# Binder replacements on a DUF4406 domain protein, step by step

The target is a DUF4406 domain-containing protein from Actinomyces: MRLYIAGPITGTDDFQAAFSNAAKDLREAGYDVRNPAAISPDAAMEKRRPRDTSWQMWMRVTTAMLATCDGVALLPGWRASRGAMVEADWAEAIGLPVMEIDDWLEERRYA

The starting binder is a nanobody, numbered sequentially along the chain: QVQLVESGGGLVQPGRSLRLSCAASGYTFRLFPQAWYRQAPGKQRELVASILWGGITKYADSVKGRFTISRDNGKNTVYLQMNSLKPEDTAVYYCNVSRNRYWGQGTQVTVSS

Predicted complex (target, then binder):
Amino acid sequence: MRLYIAGPITGTDDFQAAFSNAAKDLREAGYDVRNPAAISPDAAMEKRRPRDTSWQMWMRVTTAMLATCDGVALLPGWRASRGAMVEADWAEAIGLPVMEIDDWLEERRYA
Amino acid sequence: QVQLVESGGGLVQPGRSLRLSCAASGYTFRLFPQAWYRQAPGKQRELVASILWGGITKYADSVKGRFTISRDNGKNTVYLQMNSLKPEDTAVYYCNVSRNRYWGQGTQVTVSS
């Protein structure tokens, strides 16, 4: 089962560590993980359209990654993140389960 | 439009049972955890029970062994079976989607001699 990690990036100081720690915990529990915070800026720039804002470029790239996943794992603070709110709604629209990180870990613990 | 409607509350004697229901609409019920919370007068709302997407259940320590959360995805309904009720269980009970975005109106449970 492949999980996409959604959470606050913009304005969040240590967001790289939060996403990486979540990815590690989920992988140790046996999930396949896609971490959007690990996408290199150079890789994202290769897909940028001429009139994209930074927000549009990143949302295109991260939504493409999300589209390969089976569910969404929400970091703490995700309700304050415009991107995470969009990603949760998108996942619901196509029938993907959406839970917080700790809930995904609990599900695997008792599986 | 998301709607959550709780029912099944009432006045009962200690040691009796009640079954709460929460009918949900306006979102894809099966994709999210569901939970029951309660709020006693003068206290903050607290988690009572939750059921995760894959079916794992969690309970507050104060209700373990007495309460059972369950759901029917075909009816978009989550239940709380409350056995061996105590006066300390007196509260308004609310159902909630795990995103904390949506709340029901609540149903009053009163446990009194």
């Amino acid at each position: 089962m492949r999980l996409y990690i959604a959470g606050p990036i913009t304005g969040t100081d240590d967001f790289q560590a939060a996403f990486s720690n979540a990815a590690k915990d989920l992988r140790e529990a046996g999930y396949d993980v896609r971490n959007p915070a690990a996408i290199s800026p150079d890789a994202a720039m290769e897909k940028r359209r001429p009139r994209d804002t930074s927000w549009q470029m990143w949302m295109r790239v991260t939504t493409a990654m999300l589209a390969t996943c089976d569910g969404v794992a929400l970091l703490p603070g995700w309700r304050a993140s415009r991107g995470a709110m969009v990603e949760a709604d998108w996942a619901e629209a196509i029938g993907l389960p959406v839970m917080e990180i700790d809930d995904w870990l609990e599900e695997r613990r008792y599986a | 439009q998301v709607q959550l409607v709780e029912s099944g509350g009432g006045l009962v004697q200690p040691g009796r049972s009640l079954r709460l229901s929460c009918a949900a609409s306006g979102y894809t019920f099966r994709l999210f955890p569901q939970a029951w919370y309660r709020q006693a007068p003068g206290k903050q709302r607290e988690l009572v029970a939750s059921i995760l997407w894959g079916g794992i259940t969690k309970y507050a320590d104060s209700v373990k062994g007495r309460f059972t959360i369950s759901r029917d995805n075909g009816k978009n309904t989550v239940y709380l079976q409350m056995n061996s009720l105590k006066p300390e269980d007196t509260a308004v009970y609310y159902c909630n989607v795990s995103r904390n975005r949506y709340w029901g109106q609540g149903t009053q449970v009163t446990v009194s001699s």

Every structure and every binding outcome described here is a model's prediction, and none of it should be taken as an experimental result.

## Step 1: L31→I

What happens when L31, in the binder's CDR1, gives way to isoleucine, a side chain of the same size but a different shape?

The replacement is predicted to be damaging, so the starting design remains the best design so far. L31 lies against the target's E92, G95, L96 and P97, and its backbone pairs with the backbone of V98. I31 keeps only the contact with G95. Nearby, the binder's T28 lets go of E92 and F32 moves off V98, while S98 gains a hydrogen bond to E92. Perhaps the branched side chain fits this surface less well.

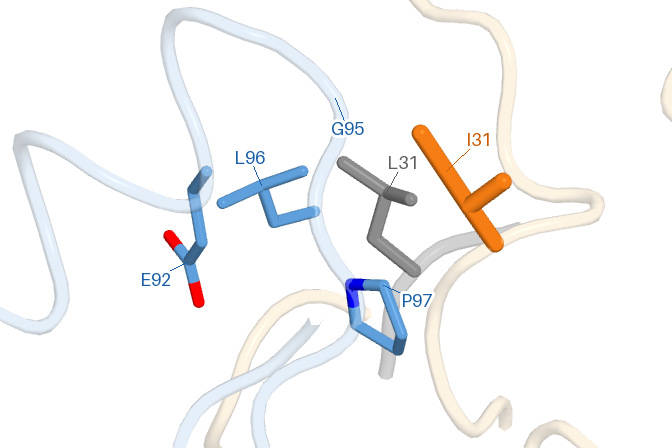
L31→I, with the old side chain in gray, the new one in orange, and the target's E92, G95, L96 and P97 in blue. Throughout, dashed lines are the polar contacts of just the one model drawn; a bond that most other predictions lack is treated as absent in the text.

## Step 2: L52→R and R99→F

What if two loops change at once, with L52 in CDR2 becoming arginine and R99 in CDR3 becoming phenylalanine?

Computed binding goes down by a large margin, and neither replacement is kept. In the best design so far, L52 packs against the target's D103, E106 and E107, while R99 forms salt bridges with D89 and E92. With both changed, the model finds no reliable placement for the binder, so there are no new contacts to compare. F99 gives up the positive charge that paired with those acids, which may contribute, but the two replacements came together and the blame cannot be divided.

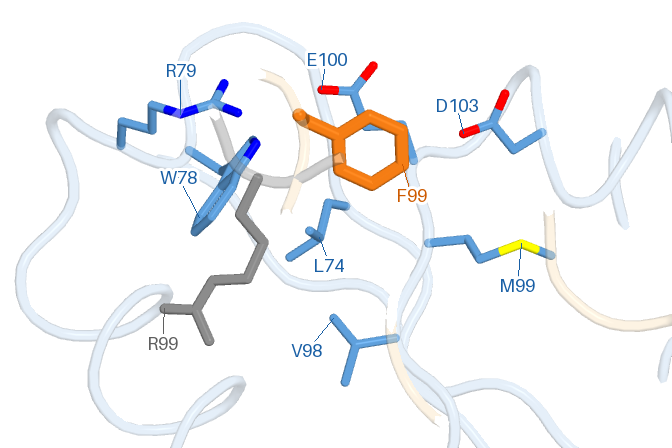
R99→F, with the variant laid onto the earlier design's pose, near the target's L74, W78, R79, V98, M99, E100 and D103.

## Step 3: Y27→E and L52→D

How does the binder fare when Y27, at the edge of CDR1, becomes glutamate and L52 in CDR2 becomes aspartate?

It ranks far lower, and the best design so far stands. Y27 makes only marginal contact with the target's E92, whereas L52 rests on D103, E106 and E107. The model again offers no trustworthy pose. Both replacements bring negative charge towards acidic target residues, so repulsion is a reasonable suspicion, though the pair was never separated.

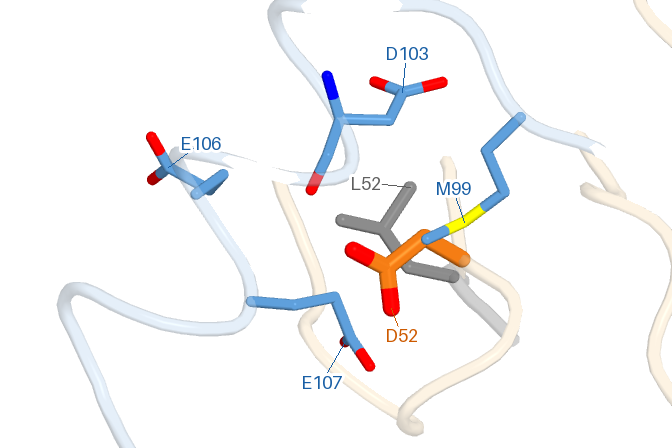
L52→D, with the variant laid onto the earlier design's pose, near the target's M99, D103, E106 and E107.

## Step 4: P33→N

Can P33, at the end of CDR1, be exchanged for the polar side chain of asparagine?

By the model, the variant is much less likely to bind, and P33 stays. The proline sits against the target's M99. Once it is replaced, the complex is no longer placed with any confidence. Asparagine is a poorer partner than proline for a greasy methionine, which may be part of the reason.

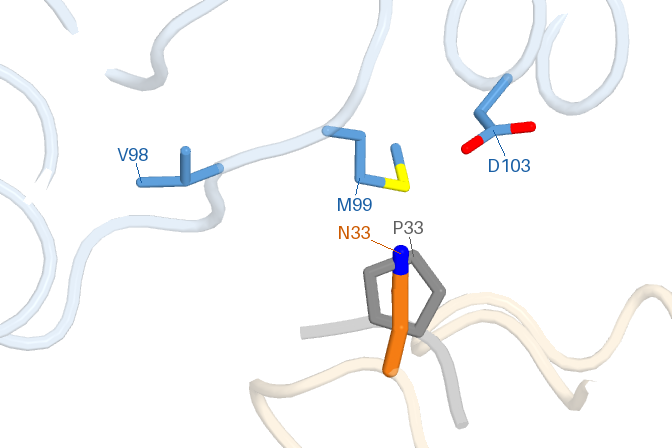
P33→N, near the target's V98, M99 and D103.

## Step 5: L52→F

L52 in CDR2 is hydrophobic; would phenylalanine, also hydrophobic but larger and aromatic, serve in its place?

The replacement is predicted to be severely damaging, and L52 is retained. Leucine packs on the target's D103, E106 and E107; for F52 the model gives no dependable arrangement. This time the position changes alone, so the predicted loss belongs to it. Since hydrophobic character is preserved, size or shape may be what matters.

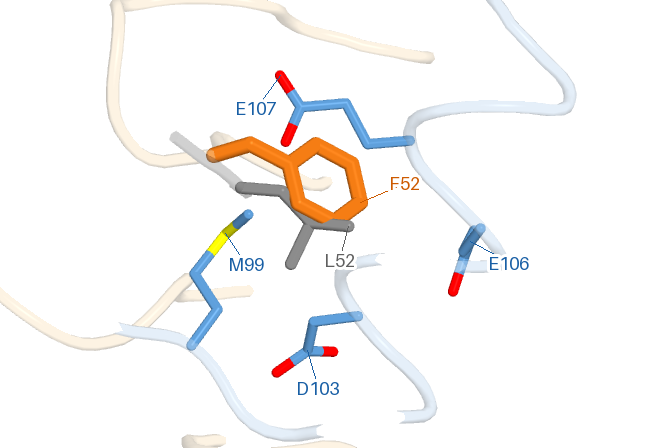
L52→F, near the target's M99, D103, E106 and E107.

## Step 6: L31→Y

Back in CDR1, what does a large aromatic side chain with a hydroxyl group do at position 31?

It brings a large drop in the ranking, and leucine remains in the best design so far. The contacts of L31 with E92, G95, L96 and P97, and its backbone pairing with V98, have no confident counterpart in the variant. Tyrosine is considerably bulkier than leucine, and the site may not have room for it.

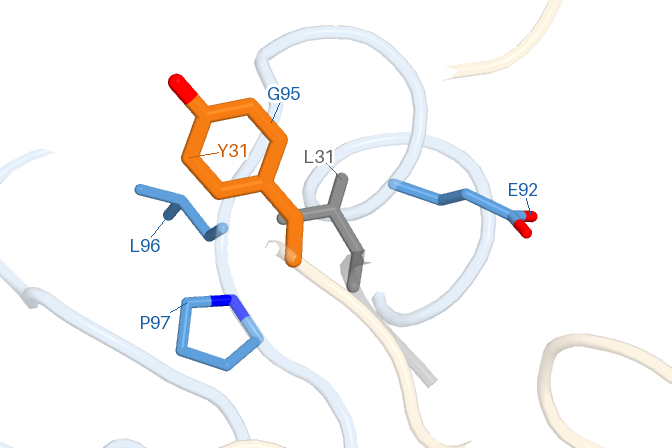
L31→Y, near the target's E92, G95, L96 and P97.

## Step 7: R99→Q

In CDR3, what follows when the charged R99 becomes glutamine, which is polar but neutral?

Computed binding goes up, and Q99 is carried forward in the new best design so far. The salt bridges from R99 to D89 and E92 disappear, as does the hydrogen bond from the backbone of the binder's S98 to the target's R79. In exchange, Q99 packs on W78 and E100 and forms a hydrogen bond to D103. The likely lesson is that a neutral side chain able to both pack and hydrogen-bond suits this spot better than a charged one.

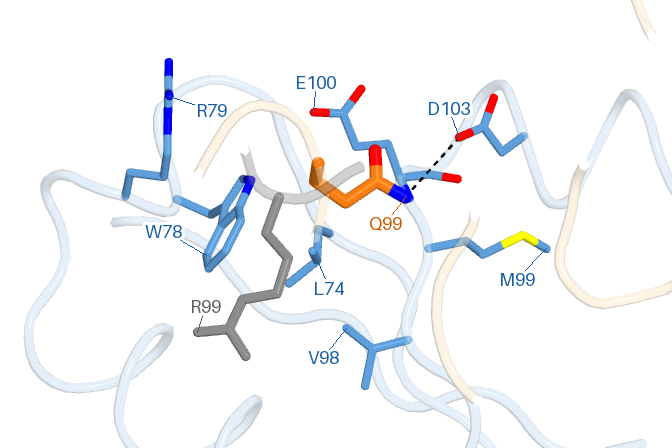
R99→Q, near the target's L74, W78, R79, V98, M99, E100 and D103.

## Step 8: F32→H

F32 in CDR1 is a hydrophobic ring; does the smaller, more polar ring of histidine do the same job?

Apparently not: the variant falls far down the ranking, and F32 stays. Phenylalanine packs on the target's E92 and V98, while the histidine version yields no pose worth trusting. Histidine's greater polarity may make it a weaker partner for the hydrophobic V98.

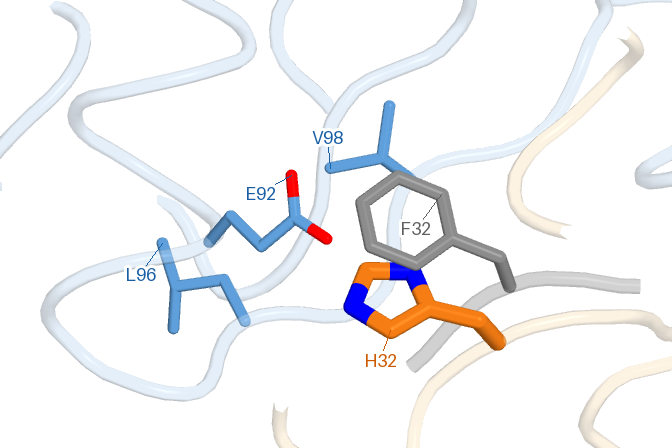
F32→H, near the target's E92, L96 and V98.

## Step 9: L31→T

What if position 31 carries threonine, smaller than leucine and partly polar?

The model predicts a large loss, leaving L31 in place. Leucine's packing on E92, G95, L96 and P97 cannot be compared with anything definite, because the variant's pose is unreliable. Threonine offers less hydrophobic surface to L96 and P97, a plausible cause.

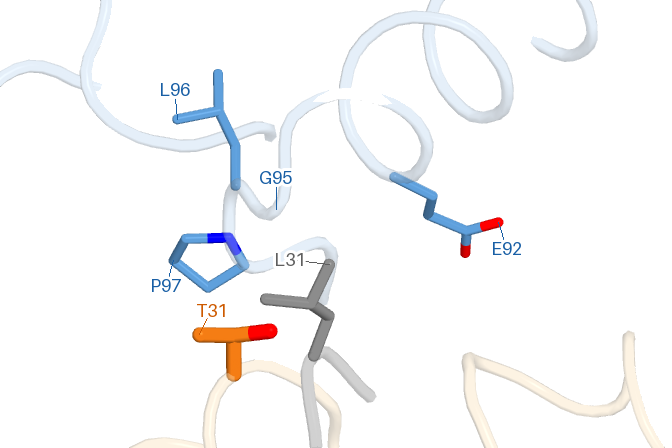
L31→T, near the target's E92, G95, L96 and P97.

## Step 10: R30→Y

Does it matter if R30, a CDR1 residue without a lasting contact on the target, becomes tyrosine?

It does, by the model: the variant ranks lower, and R30 is kept. Yet Y30 has no stable contact either, and no other contact is seen to change. The contacts therefore leave this result unexplained.

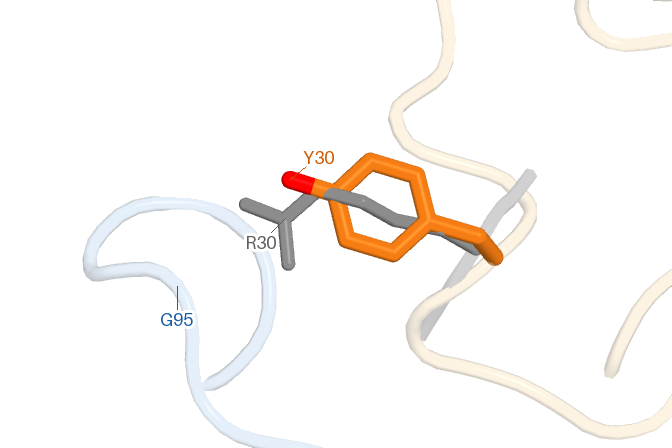
R30→Y, near the target's G95.

## Step 11: I56→V

In CDR2, how does the binder respond when I56 is shortened to valine?

The replacement is predicted to be advantageous, and V56 joins Q99 in the best design so far. The contacts look the same before and after: the residue packs on the target's E107 and Y110, and its backbone hydrogen-bonds to E107. Valine is slightly smaller and may simply sit more comfortably, but the contact pattern cannot confirm that.

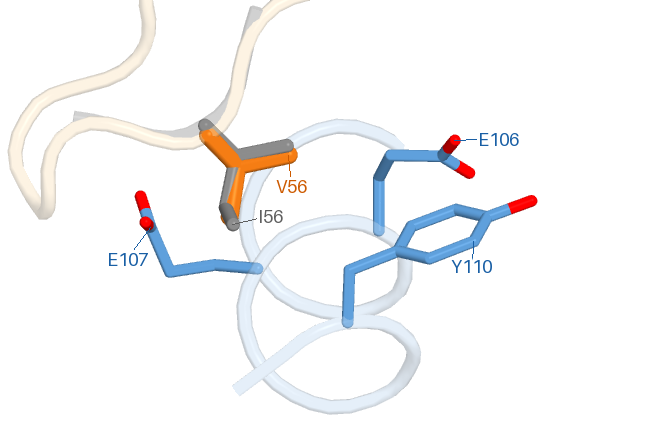
I56→V, near the target's E106, E107 and Y110.

## Step 12: F32→G and S98→K

What comes of stripping the side chain from F32 in CDR1 while placing a lysine at S98 in CDR3?

The combination ranks far lower, and neither replacement is adopted. G32 only grazes V98, where F32 had packed on both E92 and V98, and T28 loses its contacts with E92. On the other side of the balance, K98 forms salt bridges with D89 and E92, which S98 had not touched, and Q99 now reaches L74. The loss of the aromatic ring may outweigh the new charge pairs, although this step alone cannot show it.

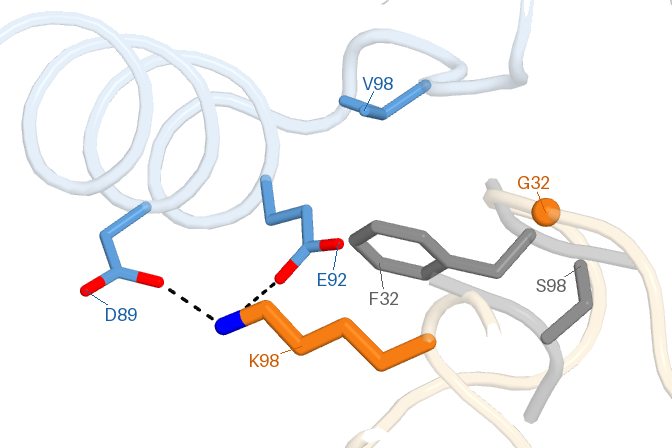
S98→K and F32→G, with the old binder laid onto the new pose, near the target's D89, E92 and V98.

## Step 13: L31→F

Would phenylalanine, aromatic but without tyrosine's hydroxyl, be accepted at position 31?

The predicted answer is a large loss, so leucine remains. As with tyrosine, no confident pose emerges to set against L31's packing on E92, G95, L96 and P97 and its pairing with V98. Removing the hydroxyl does not rescue an aromatic here, which fits the idea that bulk is a problem.

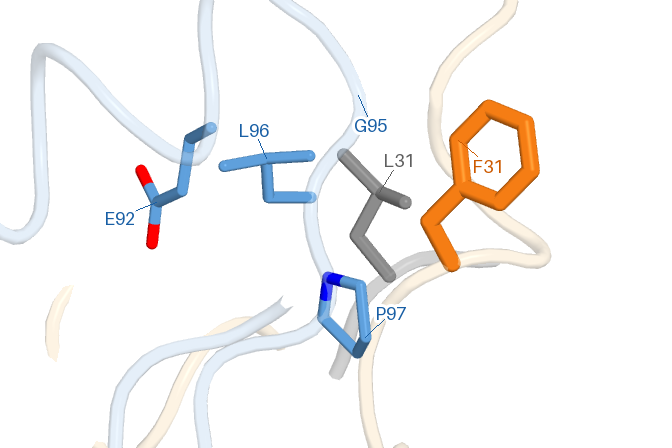
L31→F, near the target's E92, G95, L96 and P97.

## Step 14: S98→D

What if S98 in CDR3 takes a negative charge instead, as aspartate?

The variant is less likely to bind, by the model, and S98 stays for now. D98 only brushes W78 and R79. Q99 gains a backbone hydrogen bond to R79, but the binder's R101 no longer packs on M85. The target's D89 and E92 are close by, so an added acid is probably unwelcome.

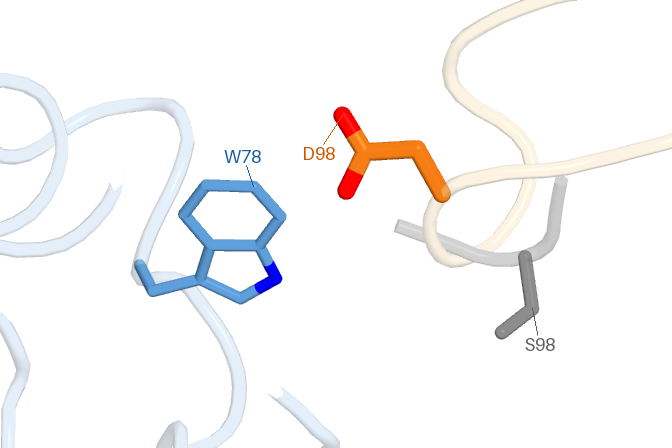
S98→D, with the old binder laid onto the new pose, near the target's W78.

## Step 15: L31→N

Can asparagine, with its polar side chain, stand in for L31?

This too is predicted to be strongly damaging, and L31 is kept. N31 holds on to G95, packing there and hydrogen-bonding to its backbone, but the contacts with E92, L96 and P97 vanish along with the backbone pairing to V98. T28 also lets go of E92. New bonds from S98 and R101 to E92, and from the backbone of Q99 to R79, do not make up for this in the ranking. Lost hydrophobic packing is the likeliest reason.

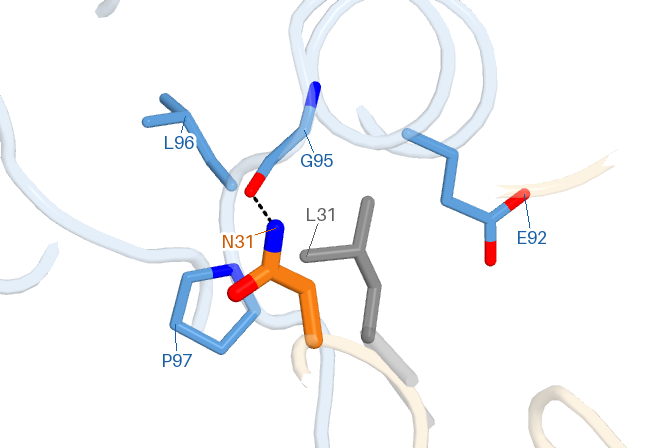
L31→N, near the target's E92, G95, L96 and P97.

## Step 16: S98→K and N100→G

With F32 intact, what do lysine at S98 and glycine at N100, both in CDR3, do together?

Computed binding goes up, and both replacements enter the best design so far. Neither S98 nor N100 had a stable contact. Now K98 forms salt bridges with D89 and E92, the backbone of G100 hydrogen-bonds to R79, and Q99 extends its packing to L74 and M99. A positive charge beside two acids makes sense, but the gain belongs to the pair, since neither was tried alone.

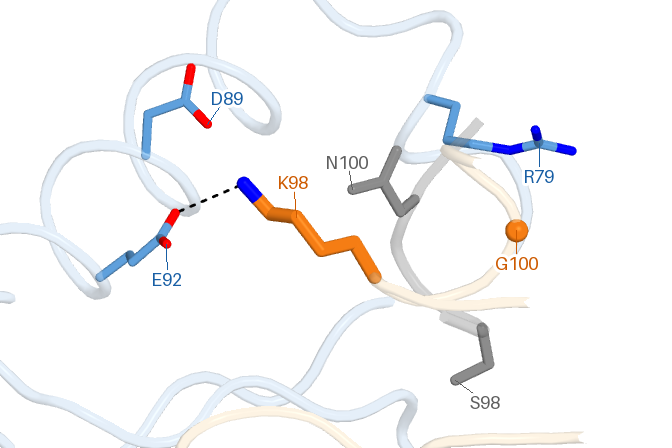
S98→K and N100→G, with the old binder laid onto the new pose, near the target's R79, D89 and E92.

## Step 17: F32→G

Now that K98 is in place, what does F32→G do by itself?

It causes a large predicted loss, and F32 stays. G32 scarcely meets V98, and T28 again loses its hold on E92. K98 adds packing on E92 and Q99 a backbone hydrogen bond to R79, without restoring the ranking. As the only change, this replacement shows that the missing ring is costly in the model.

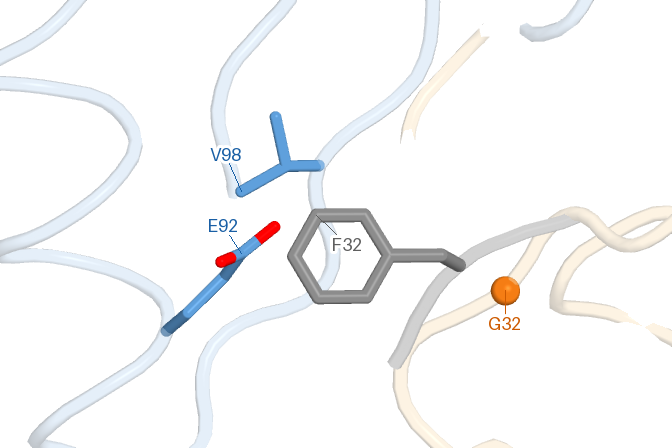
F32→G, near the target's E92 and V98.

## Step 18: Q99→Y

At position 99 in CDR3, what does tyrosine, larger and aromatic yet still able to hydrogen-bond, do in place of glutamine?

The variant ranks higher, and Y99 is carried forward. It keeps the packing on L74, W78, M99 and E100 and the hydrogen bond to D103, then adds packing on D103, a side-chain hydrogen bond to the backbone of E100 and a backbone hydrogen bond to R79. K98 gives up its salt bridge with D89 but keeps the one with E92. Tyrosine probably gains by joining aromatic surface to a polar group.

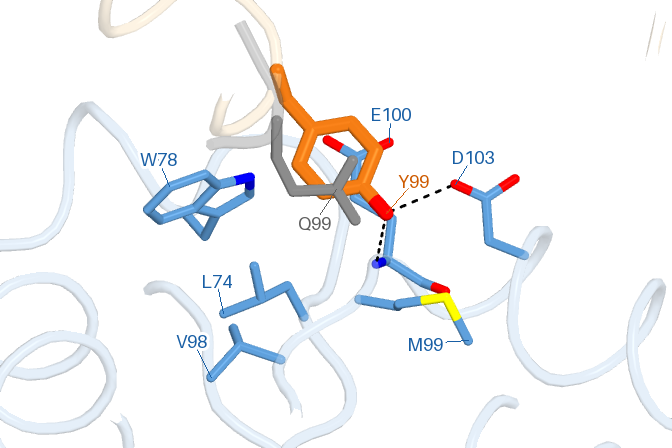
Q99→Y, near the target's L74, W78, V98, M99, E100 and D103.

## The overall best design

The design from step 18 is the overall best, differing from the start by I56→V, S98→K, R99→Y and N100→G. It is predicted to rank far above the starting binder, with a confident modelled interface: QVQLVESGGGLVQPGRSLRLSCAASGYTFRLFPQAWYRQAPGKQRELVASILWGGVTKYADSVKGRFTISRDNGKNTVYLQMNSLKPEDTAVYYCNVKYGRYWGQGTQVTVSS

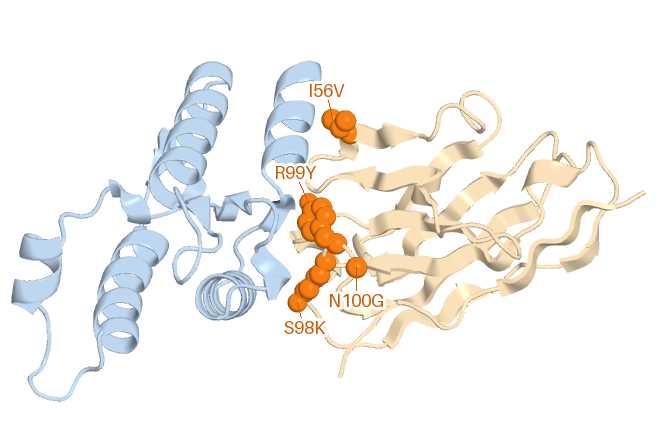
The whole final complex, with the target in pale blue, the binder in pale orange, and the side chains that differ from the start as orange spheres.

## What this target wants from a binder

The predictions favor a hydrophobic anchor in CDR1. Position 31 calls for leucine: isoleucine, threonine, asparagine, phenylalanine and tyrosine all rank lower. Position 32 wants the full phenylalanine ring against E92 and V98, and P33 is best left beside M99.

In CDR2, L52 should stay. Phenylalanine fails there on its own, while arginine and aspartate were tried only alongside other replacements. Valine is favored at position 56, for reasons the contacts do not reveal.

In CDR3, position 99 favors a neutral side chain that packs and hydrogen-bonds, with tyrosine ahead of glutamine and glutamine ahead of arginine. Phenylalanine was never tested there alone. Near D89 and E92, lysine at position 98 looks suitable and aspartate does not, though lysine's benefit was seen only together with G100.

What to avoid, then, is bulk or polarity at position 31, loss of the ring at position 32, and added negative charge near the target's acidic residues. R30 is a reminder that even a residue without a steady contact can matter in the predictions.